# Designing a minibinder for an Amycolatopsis DUF2846 protein

The starting design was a helical minibinder of 92 residues, directed against a DUF2846 domain-containing protein from Amycolatopsis.

Target sequence: MTDTSEVRPLEPRQLKWSARRKLRKARREGRTGLLAYAVIPSSNRNGYRYLRFVYVREGRRQLYAGSVDDRSVRWVDLPPGTHRLDFVVSGAGKEVALHREITLEPRQVLVSWCYTTYSVKPFDRHPRPNRWYIGVLDPPPREG

Starting binder: MSRREERRARTYVPLDRAAGVAMRLIERYGGRPERLTGREVDRHARKVDRLLRRHDERAVRRLFRALARAYPSRLSQRVIRLLYRRVRRRRR

The predicted pose of the binder on its target:
């Protein structure tokens, strides 16, 4: 099925503190890759704790996997070049995916995170779109 | 790290898929639990057990608690309880 998600521009100051720490580390090390996490509102935890999952994939490879109780930020090295990525929200094995072709230059960082503002049953006939924040961040200037 | 993310996928993907196996049984028989045979329960329980072989009883309990919250009707609860008991029996 086609893309039903809302994608919002990403600004670095919107990243949570642990994500900003990992971004700084990756930049110091000159890395190219993906910085990923998920945010699920606490109001949704009660009913769907083990029933809602967020993935980022490249083909069959899971680059990121998370659930409502997992707040950790992940770093994944990716080579420079063009990546066809799937940004997925899944419930009980039923997936809603956003498909994007993203080109990374050396030292660029793709940041992605998903925020669902509504509790959505995985089998809801009219699911609400998931809110994705996806952006490619340039490295800081070397001379500062 | 690729290895670390592989471990996380090994945690979450099986839970996601196990929920799918359980939900298929609940959707099929939740309105008619008297038609649910022991063979069907066992077949689905075997799949759930296989998917969650590396998960502890806490994870299994939490999954079934989440299913019970998602399907609150009395008839669906009967299907959920039958499946959960069979999964636990297979695990010990």

All structures and binding outcomes described here came from a model, and none was measured.

The binder's first helix lay across the target's strands, with Tyr12, Leu15 and Asp16 around target Phe53. Its third helix met a short target helix bearing Tyr50 and Leu51. Each mutant was made from, and compared with, the best design so far, called the parent.

## E5K, R8L, Y12F and L63F

Binder Glu5 and Arg8 formed salt bridges with target Arg74 and Asp70, respectively. Binder Tyr12 lay against target Phe53 and hydrogen-bonded to Asp70, while binder Leu63 touched target Tyr50. Computationally, this mutant bound far less well than the parent. The model could not place it reliably. Lys5 may have repelled target Arg74, but simultaneous changes cannot be judged separately.

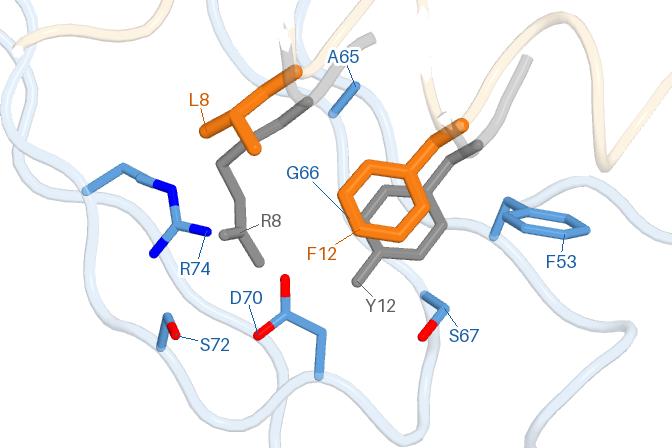
Y12F and R8L near target Phe53, Asp70 and Arg74, with old side chains gray, new ones orange and target residues blue. These views use one predicted model apiece and draw its polar contacts as dashes; the discussion ignores those that don't recur across predictions.

## S2P, Y12N, L15W and R69M

Binder Ser2 had no steady contact. Tyr12 and Leu15 shared target Phe53, and Arg69 touched target Gly47. These changes were predicted to weaken binding greatly, leaving no dependable binding arrangement. Small, polar asparagine probably covered Phe53 poorly, and tryptophan may have crowded it.

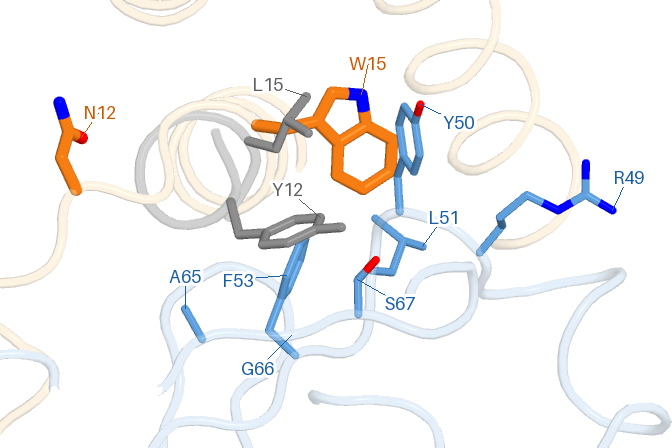
Y12N and L15W, overlaid on the parent's pose, near target Tyr50 and Phe53.

## E5D, Y12E, R24E and K47R

Binder Glu5 paired with target Arg74 and Tyr12 with target Asp70, while Arg24 and Lys47 had no lasting partners. In silico, affinity fell sharply, and the mutant's position was uncertain. Glu12 would have brought a negative charge beside target Asp70 and the Phe53 ring, a plausible cost.

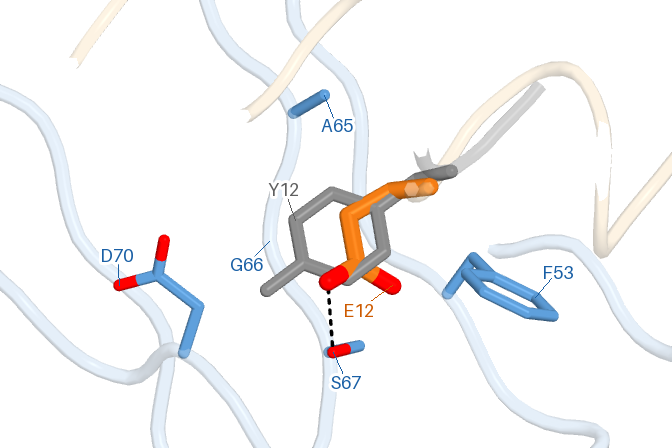
Y12E near target Phe53, Ala65 and Asp70.

## L15V, D16N, A59P and L67F

Binder Asp16 hydrogen-bonded to target Tyr55, Ser90 and the backbone of Ala92 and Gly93. Binder Leu15 touched target Tyr50 and Phe53, Ala59 grazed Tyr50, and Leu67 met Leu51. The modelled mutant compared very unfavorably with the parent and found no clear placement. Asparagine replaces one of aspartate's accepting oxygens with a donor group, which may have upset that network. Proline could also have distorted the third helix.

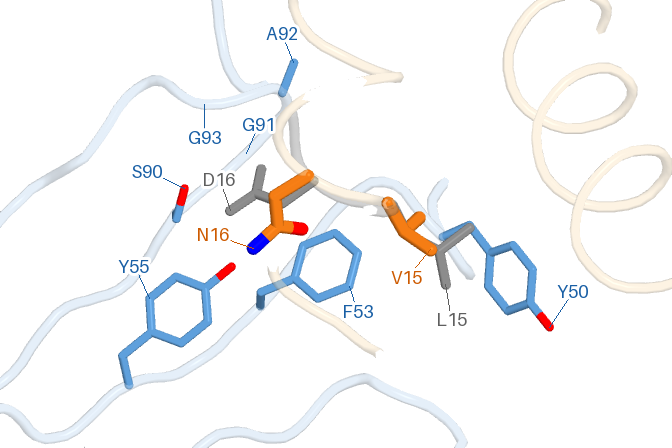
D16N and L15V, overlaid on the parent's pose, near target Phe53, Tyr55 and Ser90.

## P14N and R35K

Neither binder Pro14, in the first helix, nor Arg35, in a loop, steadily touched the target. The pair was predicted to strengthen binding, and this mutant became the parent. The new residues made no steady contacts either, but binder Arg62 gained a salt bridge to target Asp69 and a hydrogen bond to Ser67. Proline lacks the backbone hydrogen that helices use, so removing it may have steadied the binding helix, although neither change was tested alone.

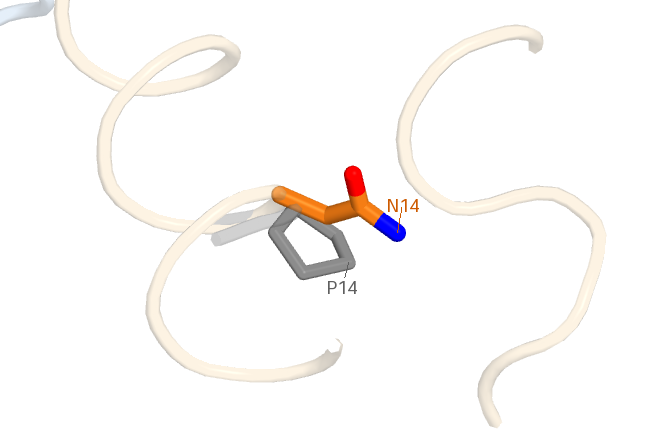
P14N, with no target residue close enough to be drawn.

## V13R and E27R

Binder Val13 rested on target Tyr55, and Glu27 on target Phe123. Computed affinity dropped steeply. Arg13 only brushed target Tyr55 and Gln62, Arg27 only brushed Pro122, and binder Leu67 lost target Leu51. Long, charged side chains apparently fitted these aromatic surfaces poorly.

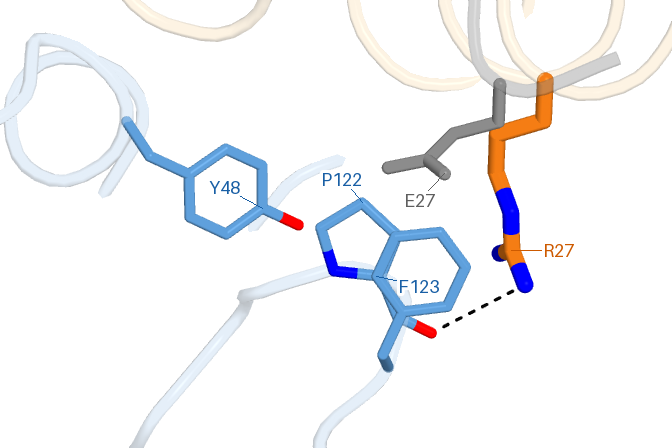
E27R near target Tyr48, Pro122 and Phe123.

## M1V and A9Q

Binder Met1 touched target Leu63, while Ala9 scarcely reached target Gln62 and Ala65. Computationally, the mutant bound comparably to the parent, which was retained. Gln9 hydrogen-bonded to the backbone of target Leu63 and lay against Tyr64 and Ala65, but Val1 had no steady contact. Gains and losses may have cancelled.

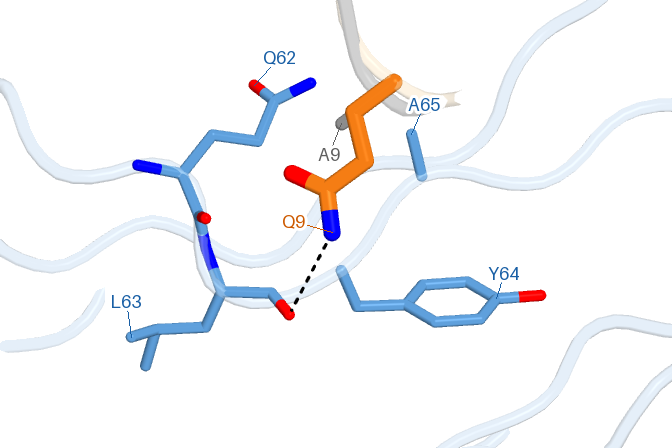
A9Q beside the target strand from Gln62 to Ala65.

## A19K and L67F

Binder Ala19 lightly touched target Leu51 and Ala92, and binder Leu67 leaned on the same leucine. A large weakening of binding was predicted, with no reliable placement. Both replacements were bulkier and may have crowded target Leu51, with lysine also bringing charge to a nonpolar spot.

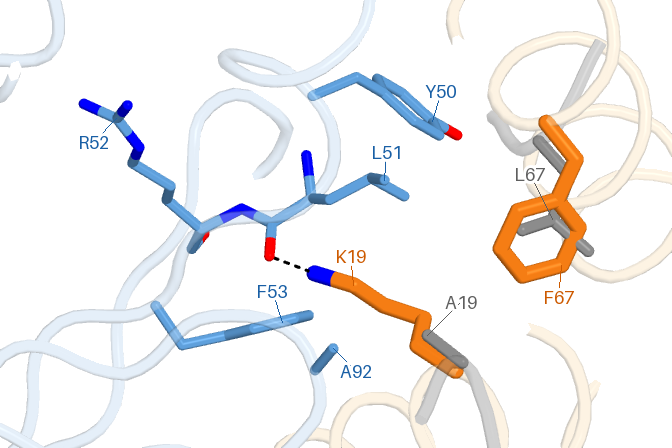
A19K and L67F near target Leu51, Phe53 and Ala92.

## A9H, L15S, D16V and R69W

Binder Ala9 grazed target Gln62 and Ala65, Leu15 covered Phe53, Asp16 bonded to Tyr55 and Ser90, and Arg69 touched Tyr50. In silico, affinity was much lower, and the complex was poorly defined. Valine's side chain cannot hydrogen-bond and serine offers little nonpolar surface, so both probably undermined the central contact.

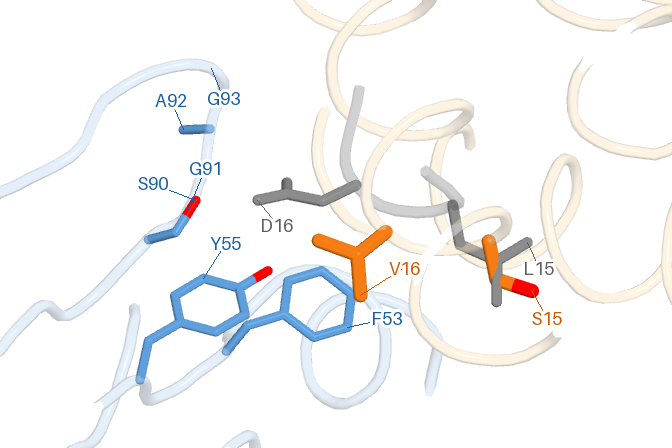
D16V and L15S near target Phe53, Tyr55 and Ser90.

## A19L and A70D

Binder Ala19 sat just within reach of target Leu51 and Ala92, and Ala70 rested on target Tyr48. The modelled mutant bound much less well than the parent. Leu19 packed against Leu51 and Ala92, and Asp70 of the binder still touched Tyr48, but binder Ala66 lost target Leu51. Leucine may have displaced its neighbors, or aspartate may have been costly to shield from water. Added contact need not mean a better fit.

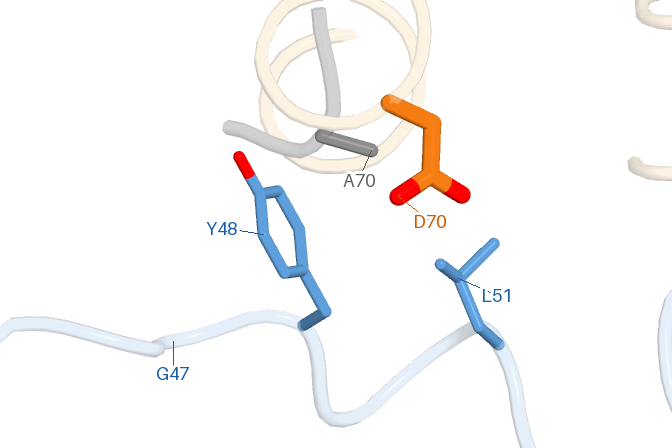
A70D near target Gly47, Tyr48 and Leu51.

## D16V, M23F, R69M and A70L

Binder Asp16 held its hydrogen-bond network, Met23 touched target Ala92 and Pro122, Arg69 touched Tyr50, and Ala70 touched Tyr48. These changes were predicted to weaken binding severely, and no trustworthy pose emerged. Losing the aspartate's bonds was again a likely cause, though added bulk at binder positions 23 and 70 could have contributed.

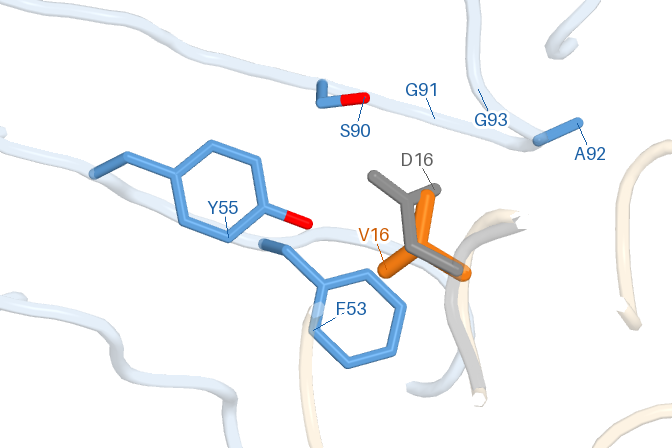
D16V, overlaid on the parent's pose, near target Tyr55, Ser90 and Gly93.

## V13P, N14P, M23Q and H44Y

Binder Val13 met target Tyr55 and Met23 met target Ala92 and Pro122, whereas Asn14 and His44 lacked steady contacts. Computed affinity fell a long way, and the binder could not be positioned with confidence. Consecutive prolines probably disrupted the first helix just before Leu15 and Asp16.

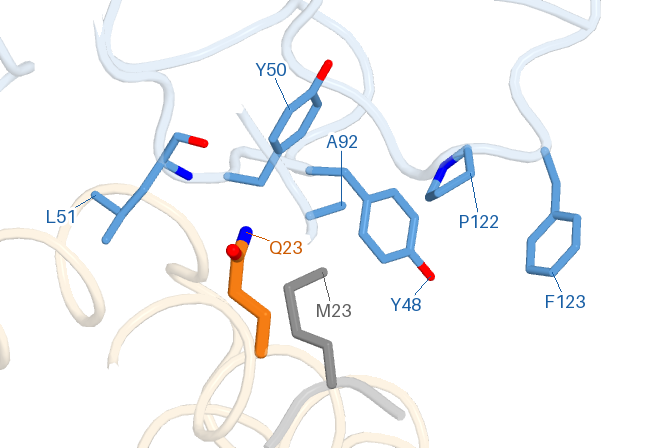
M23Q near target Leu51, Ala92 and Pro122.

## L15F, D16F, A19R and A66R

Binder Leu15 and Asp16 flanked target Phe53, Ala19 grazed Leu51 and Ala92, and Ala66 fitted against Tyr50 and Leu51. Computationally, the mutant fared far worse than the parent, with no settled placement. Every replacement was larger, so crowding probably compounded the loss of Asp16's hydrogen bonds.

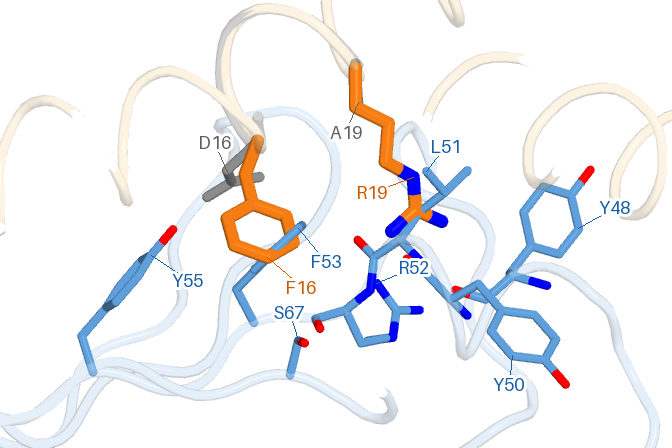
D16F and A19R, overlaid on the parent's pose, near target Leu51, Phe53 and Tyr55.

## D16R and G20S

Binder Asp16 bonded to target Tyr55, Ser90 and the adjoining loop, where binder Gly20 skimmed Ala92. The pair was predicted to weaken binding drastically, leaving the pose unresolved. Arginine is long and donates hydrogen bonds, so it probably could not replace a compact acceptor.

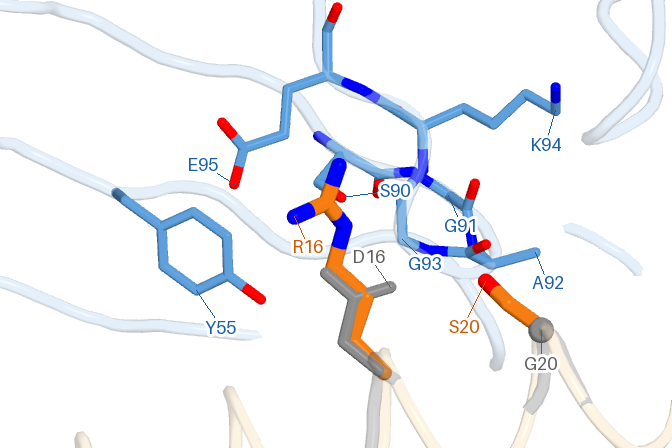
D16R and G20S, overlaid on the parent's pose, near target Tyr55, Ser90 and Ala92.

## A9M, Y12I, L75K and I80V

Binder Ala9 hardly reached the target, while Tyr12 covered target Phe53 and hydrogen-bonded to Asp70. Leu75 and Ile80, in the binder's fourth helix, made no steady target contact. In silico, affinity rose, and this mutant became the parent. Met9 stretched along target Gln62, Leu63, Tyr64 and Ala65. Ile12 kept the packing on target Phe53, Ala65, Gly66 and Asp70 without the hydrogen bond, which was evidently dispensable here. Broader nonpolar coverage of the strand may explain the gain, though no change was isolated.

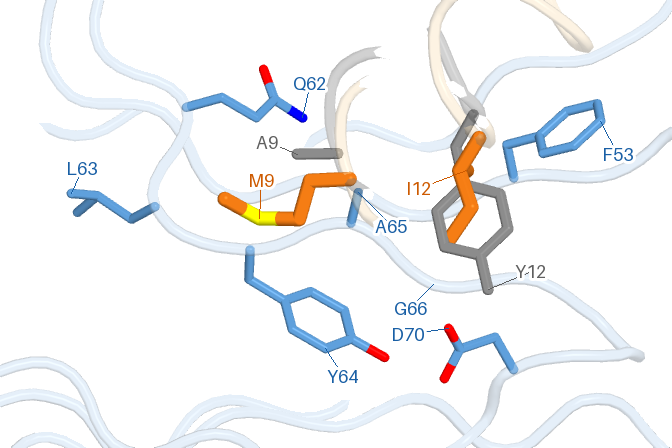
Y12I and A9M near target Phe53, Gln62 to Gly66, and Asp70.

## E5L, R8L, R69H and A70V

Binder Glu5 and Arg8 made salt bridges with target Arg74 and Asp70, while Arg69 and Ala70 touched target Tyr50 and Tyr48. The modelled mutant bound about as well as the parent, which stayed in place. The leucines packed against Arg74 and Asp70, His69 met target Asn46, and Val70 kept Tyr48. The salt bridges thus seemed replaceable, perhaps because water competes for such charges.

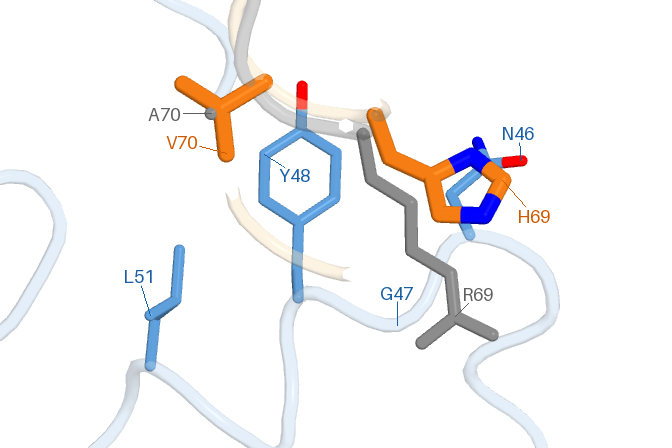
A70V and R69H near target Asn46 and Tyr48, with the parent overlaid on the mutant's pose.

## M23A, E27L, D49A and R78E

Binder Met23 touched target Leu51 and Ala92, and Glu27 touched target Pro122. Binder Asp49 and Arg78 had no steady target partners. These changes were predicted to strengthen binding, and the mutant became the parent. Ala23 kept only Ala92, and the other new residues made no steady contact. Binder Arg8 gained a hydrogen bond to the backbone of target Ala65, while Arg62 lost its bond to target Ser67. The contacts did not clearly explain the improvement.

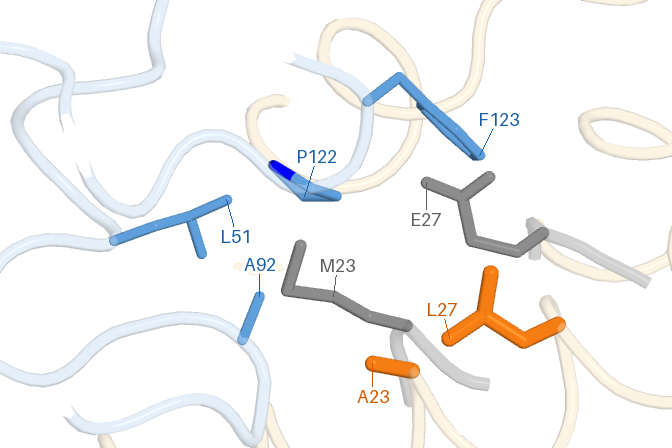
M23A and E27L near target Leu51, Ala92 and Pro122.

## S2P, M9A, R28K and H55V

Binder Met9 lay along target Gln62 to Ala65, while Ser2, Arg28 and His55 had no stable contacts. Computed affinity fell, and the parent was kept. Ala9 only grazed target Ala65, and binder Arg8 lost its backbone hydrogen bond there. This was consistent with methionine's reach being useful, although the accompanying changes may have mattered.

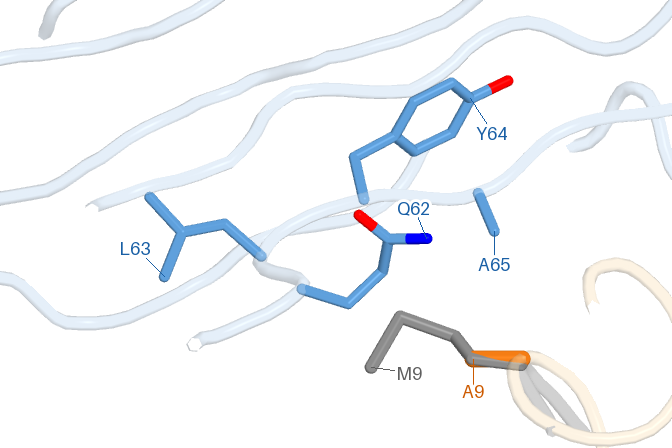
M9A beside target Gln62, Leu63, Tyr64 and Ala65.

## The final design and what the target wants

The best design carried A9M, Y12I, P14N, M23A, E27L, R35K, D49A, L75K, R78E and I80V. It was predicted to bind far better than the starting design, with a confidently modelled interface.

Final binder: MSRREERRMRTIVNLDRAAGVAARLILRYGGRPEKLTGREVDRHARKVARLLRRHDERAVRRLFRALARAYPSRKSQEVVRLLYRRVRRRRR

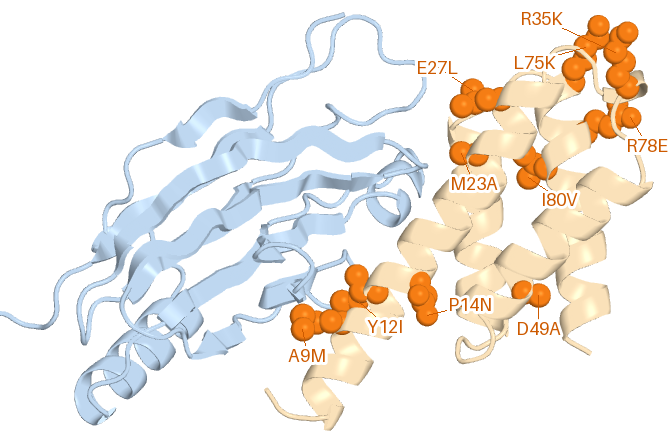
The final complex, with the target pale blue, the binder pale orange and side chains that differ from the start as orange spheres.

The predictions favor an unbroken first helix lying across the target's strands. On the binder, they favor a long nonpolar side chain at position 9 along target Gln62 to Ala65, isoleucine at 12 and leucine at 15 over target Phe53, and valine at 13 against target Tyr55. Aspartate is favored at 16, bonding to target Tyr55 and Ser90. Every mutant that replaced it was predicted to bind far worse, though each carried other changes.

Around target Ala92 and the helix bearing Tyr48, Tyr50 and Leu51, the predictions favor modest nonpolar side chains: alanine at binder positions 19, 23 and 66, leucine at 67, and alanine or valine at 70. Binder Arg62 adds a salt bridge to target Asp69, while the charges at 5 and 8 appear optional. With the caution that changes came in groups, the predictions argue against proline in the middle of the first helix, bulk at 19, and polar or charged replacements at 12 and 13.